# Editing a nanobody against a DNA binding HTH domain-containing protein

Target, a DNA binding HTH domain-containing protein: MLKTKSIQVCTVADVLVKTRGNQLQAAKILGIHRGSLFNWIKAGIEKEKLVRVEIHGDFEEKLTVINH

Starting nanobody, numbered sequentially along the chain: QVQLQESGGGLVQPGGSLRLSCAASGRLSSDHITSWFRQAPGKEREFVAVAIWSEGETFYADSVQGRFTVSRDDAKNTVYLQMNSLKPEDTAVYYCAIIVPRPRGPNTEYWGQGTQVTVSA

Modelled complex:
Amino acid sequence: MLKTKSIQVCTVADVLVKTRGNQLQAAKILGIHRGSLFNWIKAGIEKEKLVRVEIHGDFEEKLTVINH
Amino acid sequence: QVQLQESGGGLVQPGGSLRLSCAASGRLSSDHITSWFRQAPGKEREFVAVAIWSEGETFYADSVQGRFTVSRDDAKNTVYLQMNSLKPEDTAVYYCAIIVPRPRGPNTEYWGQGTQVTVSA
């Protein structure tokens, strides 16, 4: 049986809220280097970094930063 | 290299409509991603809409869902933001951005200069 797939968009700031501010965990979830995440937060642009969220019916999420 | 020019902003009554245009100087490709952001006075710039044209996907901030629509005209190399049922809280400078995917390194982002939208009785 094929898995159900749905797509959503959020921001890097939304991911930081989900991890309660844990930047290492957020970077791992986003699949990016934690230094990039640190620099975005320092520049105050994490709300402008868009994240494509691909959700599969087996509870797996794949997150990709669109404007990395 | 792409240069972006927004237009179509102005003063409008609550409940009114405006269509913003974002004209690109370079050729837009189906793998480019279009986004709209806005910034109200004293606030941080916030996400409004994004279109991932290669996937046929469009997404909107909750505050504009159902009222705003992104579209494009490939012949004119222009992206649009149709804004309906405008409210005073939609008052902001609106920016378009084009994201060009790169096979290596960060994607390239191009931003317009912004166009003012004012919704006032």

Every structure and binding verdict here came from computation, and none was measured.

## Candidate 1: E109H

E109H was flagged for a predicted loss of affinity. It replaced an acidic side chain in the binder's CDR3 with a mostly neutral imidazole ring. Neither version could be placed reliably on the target, so no contacts explained the drop. The starting design remained the parent.

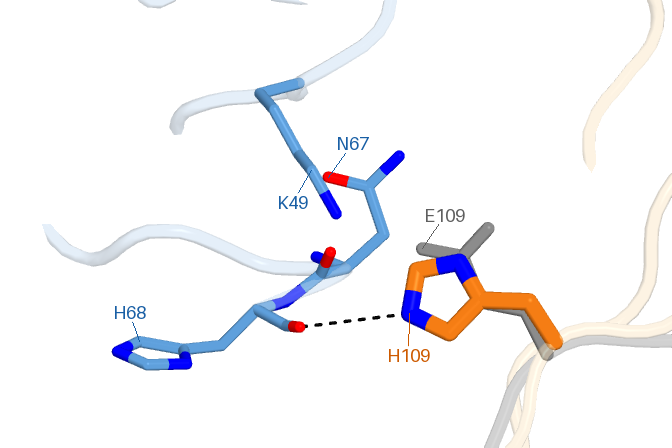
Binder edit E109H with target K49, N67 and H68, showing the old side chain in gray, the new one in orange and target residues in blue. Each close-up shows one of several predicted models, with close polar atoms joined by dashes; the text follows the consensus of the predictions, so the two can differ.

## Candidate 2: E109D

With E109D introduced, predicted affinity held steady. Aspartate kept the negative charge on a side chain one carbon shorter. The binding mode was still uncertain, and the edit was not kept.

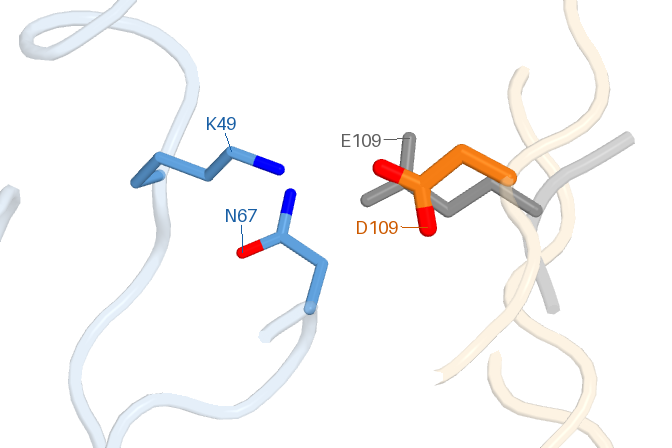
Binder edit E109D with target K49 and N67.

## Candidate 3: I99V + E109H

With I99V + E109H, predicted binding came out stronger than for the parent. A credible complex appeared, in which the binder's V99 in CDR3 rested against target N67 and its H109 hydrogen-bonded to the backbone of target H68.

Histidine alone had done worse, so I99V made the difference in this background. Trimming a methyl group may have let CDR3 settle against the target's C-terminal loop. Both edits went into the new parent.

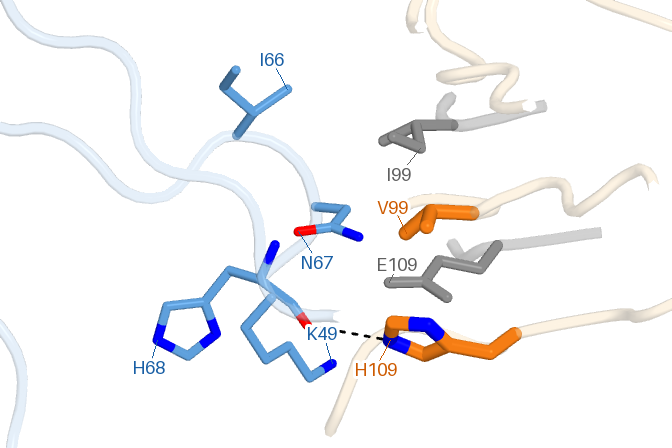
Binder edits I99V + E109H with target K49, I66, N67 and H68.

## Candidate 4: I33Q + F59Y

I33Q + F59Y drew a flag for a large predicted loss of affinity. In the parent, I33 in CDR1 lay against target I66, and F59 in CDR2 covered target I7 and V9. The edits brought an amide and a hydroxyl to these greasy contacts, and the pose became unreliable. Burying polar groups could have been costly, but neither edit was tested alone.

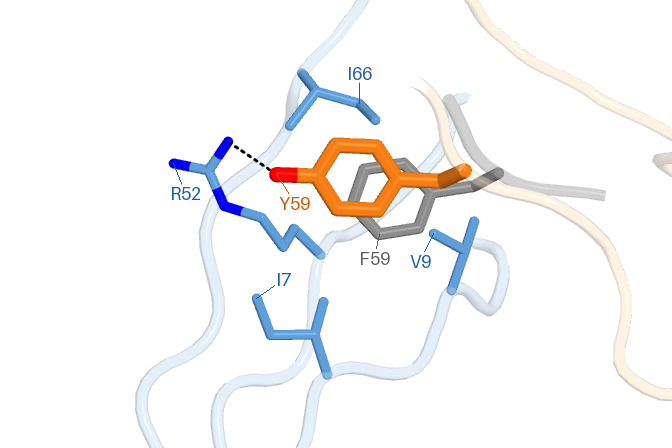
Binder edit F59Y with target I7, V9, R52 and I66.

## Candidate 5: S35V + H109N

Once S35V + H109N were introduced, computed affinity stayed about level. In the binder's CDR1, valine turned serine's glancing contact with target L50 into real packing. Binder N109, however, lost the backbone hydrogen bond and only brushed target N67 and H68.

Elsewhere, binder E57 and F59 reached target I7 and Q8, respectively, and binder N107 hydrogen-bonded to the backbone of target I66. Binder F37, F47 and I52 lost their respective contacts with target L50, V9 and I66. Gains and losses apparently cancelled, and the parent stayed.

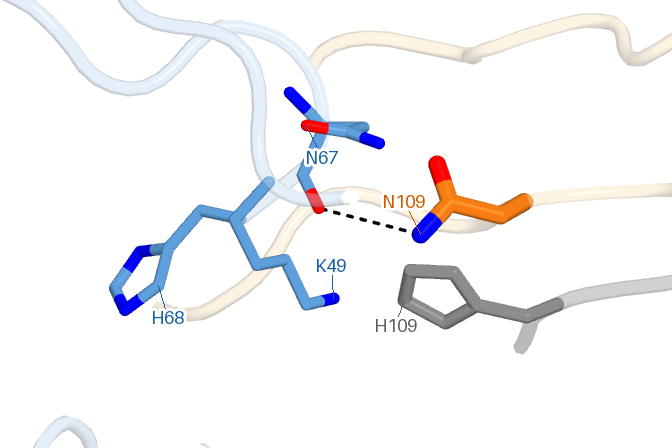
Binder edit H109N with target K49, N67 and H68.

## Candidate 6: E57L + H109E

E57L + H109E left predicted binding weaker than the parent's. The binder's E57 in CDR2 had formed a salt bridge with target R52, whereas leucine leaned on target I7. Binder E109 touched and hydrogen-bonded to target N67, giving up the bond to the H68 backbone.

Binder E55 took over the salt bridge, and binder R45 and V50 gained contacts with target E48 and V9. But binder V50 and I52 both left target I66, and binder F47 left V9. That lost hydrophobic packing may have outweighed the replacements.

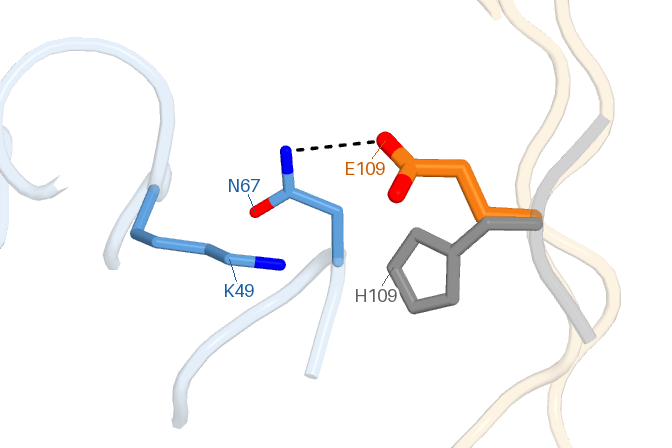
Binder edit H109E with target K49 and N67, with the old binder laid onto the new pose.

## Candidate 7: V50L

The flag on V50L was a steep fall in predicted affinity. The binder's V50 in CDR2 had nestled against target L50 and I66, and with leucine no dependable pose remained. Both side chains are hydrophobic, so shape was the likely problem: leucine reaches farther and may have crowded a snug site.

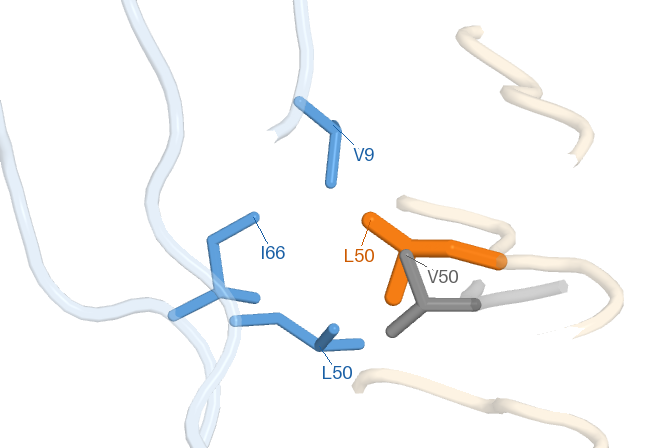
Binder edit V50L with target V9, L50 and I66.

## Candidate 8: P103R + H109E

With P103R + H109E in place, predicted affinity fell. Binder position 103 in CDR3 made no lasting target contact as proline or arginine. Binder E109 traded the H68 backbone bond for a salt bridge with target K49 and a hydrogen bond to target N67, while binder V50 again lost target I66.

An attractive new charge pair was therefore not enough, although removing proline may also have loosened the loop.

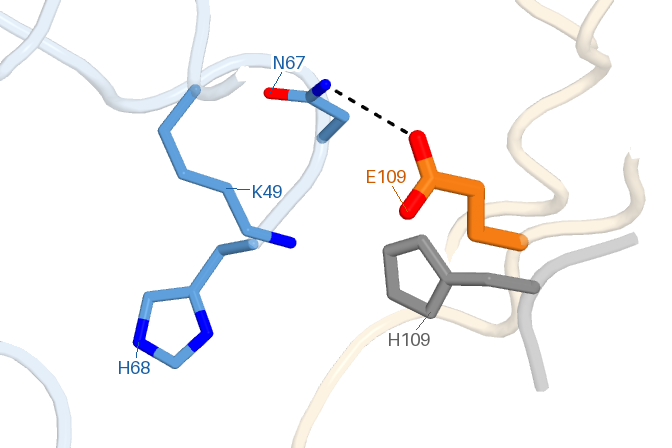
Binder edit H109E with target K49, N67 and H68.

## Candidate 9: E57Y + N107Q

With E57Y + N107Q, modelled binding was weaker than for the parent. Tyrosine at binder position 57 lay against target I7 and gave up the salt bridge to target R52, which binder E55 again picked up. In CDR3, the longer Q107 pressed against target H68, which asparagine had only grazed, and H109 added contact with target N67.

Both candidates that removed E57 did worse, suggesting that E55 was an imperfect substitute, though each carried a second edit.

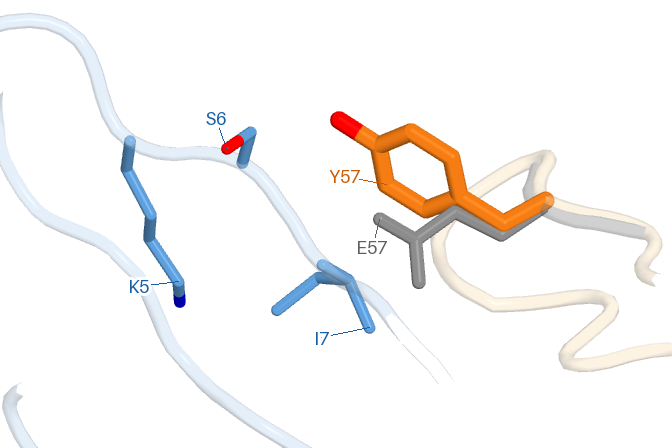
Binder edit E57Y with target K5, S6 and I7, with the old binder laid onto the new pose.

## Candidate 10: F59L

F59L was flagged for a large predicted gain in affinity. Leucine kept the binder's contacts with target I7 and V9 and also reached target R52. Binder E57 now lay against that arginine as well as pairing with its charge.

A smaller, flexible hydrophobe probably fitted these strand residues better than a flat ring, letting CDR2 sit closer. This design became the parent.

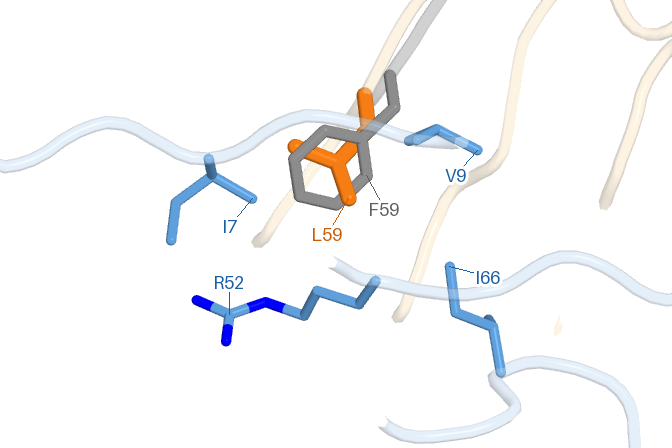
Binder edit F59L with target I7, V9, R52 and I66.

## Candidate 11: L59W + H109Y

After L59W + H109Y, expected affinity dropped sharply, and the binder could no longer be placed with confidence. Tryptophan put a bulky ring system where leucine had met target I7, V9 and R52. Tyrosine replaced the histidine bonded to the target H68 backbone. Crowding at either site was plausible, but the effects could not be separated.

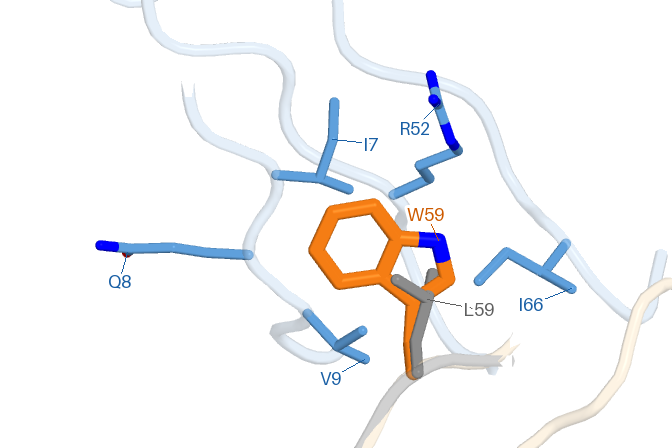
Binder edit L59W with target I7, Q8, V9, R52 and I66, with the variant laid onto the earlier design's pose.

## Candidate 12: I33F + L59F

With I33F + L59F, predicted binding came out far weaker than for the parent. Binder F33 kept isoleucine's contact with target I66 and added N67, which binder H109 also touched. Binder F59 covered target I7, Q8 and V9 but missed R52. Binder V50 shifted from target I66 to V9, and binder E57 lost its packing against R52.

Undoing F59L probably explained much of the loss, leaving the effect of I33F unclear.

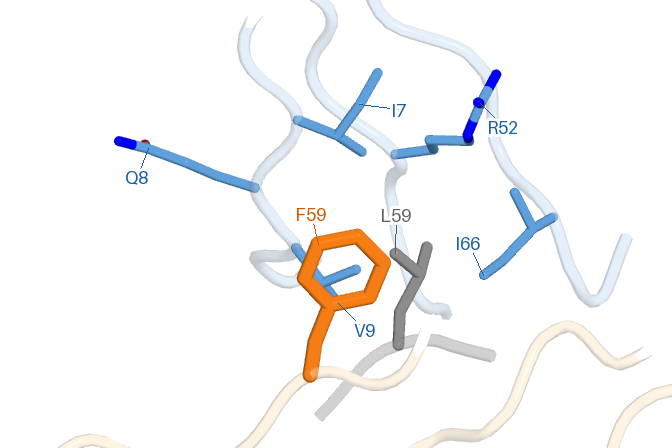
Binder edit L59F with target I7, Q8, V9, R52 and I66.

## Candidate 13: V50R + N107S

V50R + N107S raised a flag for a major loss of predicted affinity, and no trustworthy pose emerged. Arginine brought a long, charged side chain to the binder site facing target L50 and I66, while serine shortened a binder residue that had only skimmed target H68. Since even leucine had been disruptive at position 50, V50R was the likelier cause.

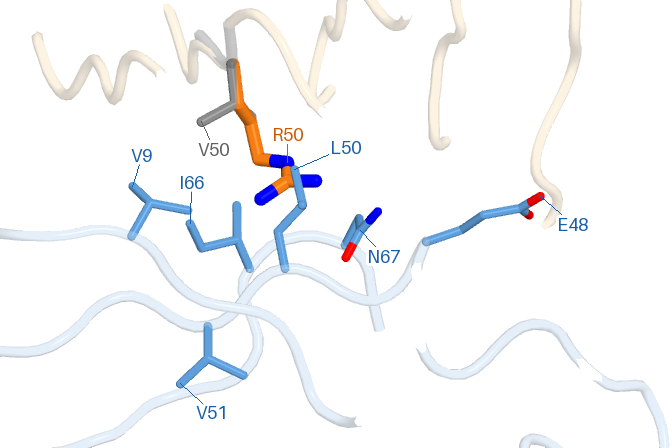
Binder edit V50R with target V9, E48, L50, V51, I66 and N67, with the variant laid onto the earlier design's pose.

## Candidate 14: L59P

With L59P introduced, computed affinity fell steeply. Binder P59 still touched target V9 but lost I7 and R52. Binder I33 came away from target I66, and binder E57 stopped packing against R52, although binder E55 gained a salt bridge there. Proline likely lacked the necessary reach, and its constrained backbone may have distorted the CDR2 strand.

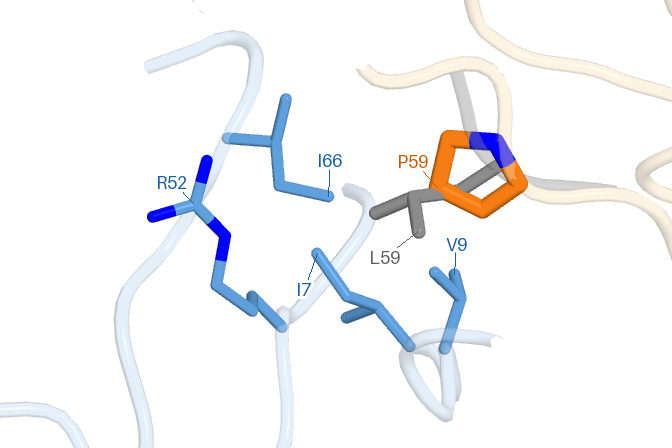
Binder edit L59P with target I7, V9, R52 and I66.

## Candidate 15: V50D + L59I

V50D + L59I made predicted binding much weaker than the parent's and left the pose uncertain. Aspartate put a charge where the binder's valine had met target L50 and I66, and stripping water from a carboxylate is expensive. Isoleucine moved the branch point of the binder side chain facing target I7, V9 and R52. The aspartate could have explained the loss by itself, so L59I remained unresolved.

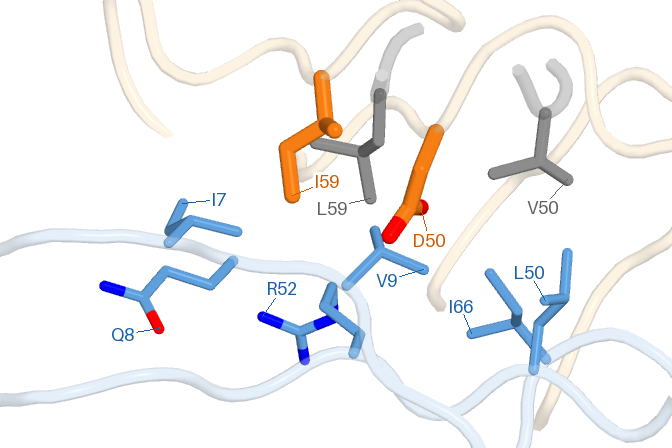
Binder edits V50D + L59I with target I7, Q8, V9, L50, R52 and I66.

## Candidate 16: I52T

The flag on I52T was a predicted loss of affinity. The binder's I52 in CDR2 had sat firmly against target I66, whereas the smaller, more polar threonine hardly reached it. No other contact changes were noted, which pointed to the value of hydrophobic cover over I66.

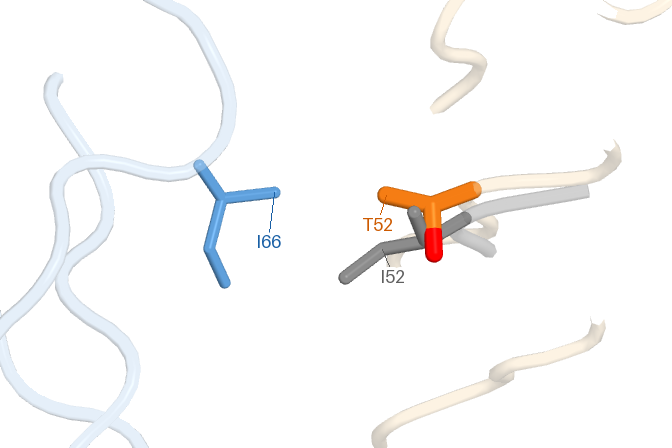
Binder edit I52T with target I66.

## Candidate 17: H32Y

With H32Y introduced, modelled affinity was essentially unchanged. Neither ring at this position in the binder's CDR1 made sustained contact with the target, which probably explained the indifference. The edit was not carried forward.

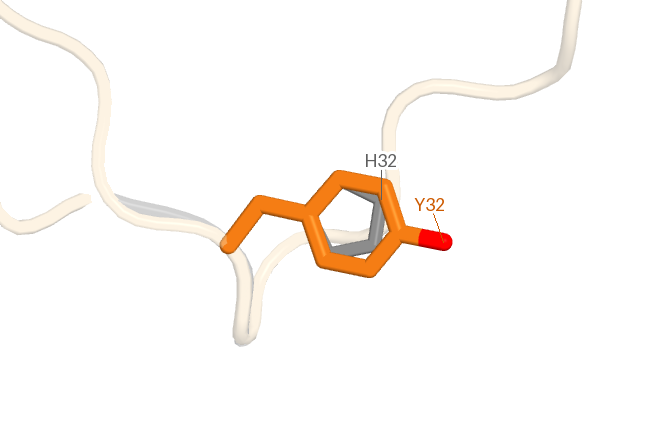
Binder edit H32Y, with no target residue close enough to draw.

## Candidate 18: T58I + T108L

With T58I + T108L, predicted binding came out stronger than for the parent. The edits replaced threonines in the binder's CDR2 and CDR3 with hydrophobic residues, but neither position held a steady target contact before or after, so the contacts did not explain the gain. An indirect effect on neighboring binder residues E57, L59 or H109 was possible. Both edits entered the new parent.

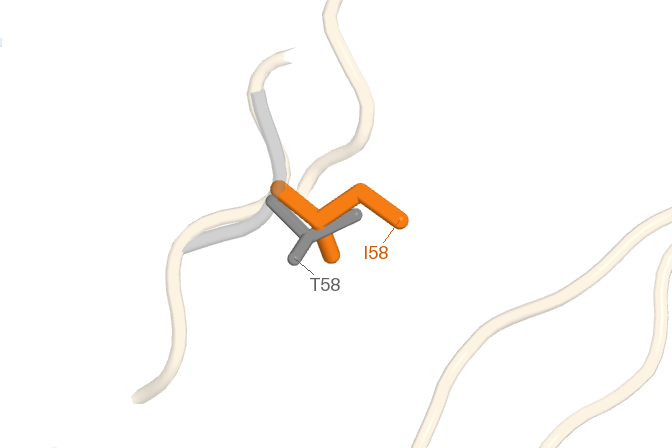
Binder edit T58I, with no target residue near enough to show.

## Candidate 19: H32Y + V100I

H32Y + V100I was flagged as roughly neutral for predicted affinity. The larger ring in the binder's CDR1 and the extra methyl group in its CDR3 made no persistent target contact, just like the residues they replaced. The parent was retained.

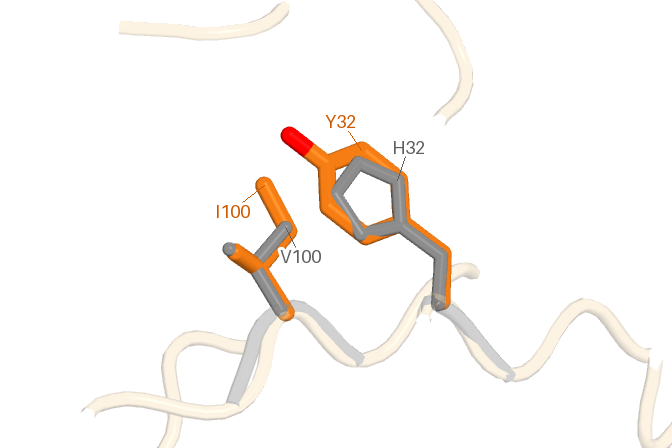
Binder edits H32Y + V100I, with no target residue within drawing range.

## The best design and what the predictions favored

Candidate 18 was the best overall, carrying T58I + F59L + I99V + T108L + E109H. It had a confidently modelled interface and far stronger predicted binding than the start.

Final sequence: QVQLQESGGGLVQPGGSLRLSCAASGRLSSDHITSWFRQAPGKEREFVAVAIWSEGEILYADSVQGRFTVSRDDAKNTVYLQMNSLKPEDTAVYYCAIVVPRPRGPNLHYWGQGTQVTVSA

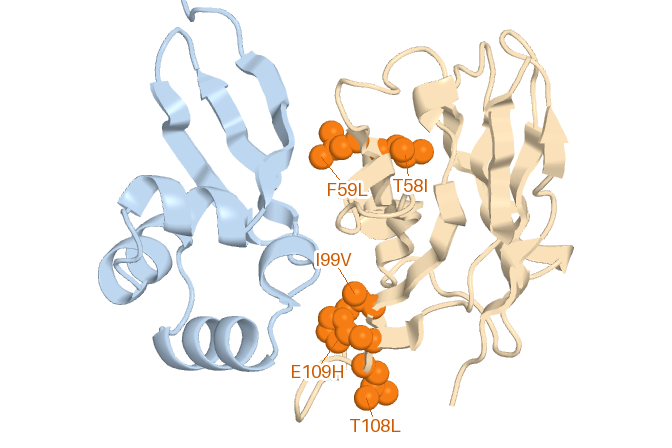
The whole final complex, with the target in pale blue, the binder in pale orange and side chains that differ from the start as orange spheres.

Above all, the predictions favored well-fitted hydrophobic cover over target I7, V9, L50 and I66. That meant a compact valine at binder position 50 against L50 and I66, isoleucine at 52 against I66, and leucine at 59 against I7 and V9. The binder's framework aromatics, never edited, completed the surface: F37 met target E48 and L50, F47 met V9 and L50, and W111 met E48.

Around that patch, the modelled interface paired opposite charges: binder E44 with target K47, binder R45 with target E48, and binder E57 with target R52. At the target's C-terminal loop, the favored combination was a small valine at binder 99 against N67 and histidine at 109 bonded to the H68 backbone. Hydrophobic residues at binder 58 and 108 helped as a pair, for unclear reasons.

The predictions argued against extra length or charge at binder 50, a small polar residue at 52, and aromatics or proline at 59. Less directly, since those edits came in pairs, they argued against replacing binder I33 or E57, or restoring glutamate at 109. New contacts generally did not pay when they came at the expense of the packing on target I66.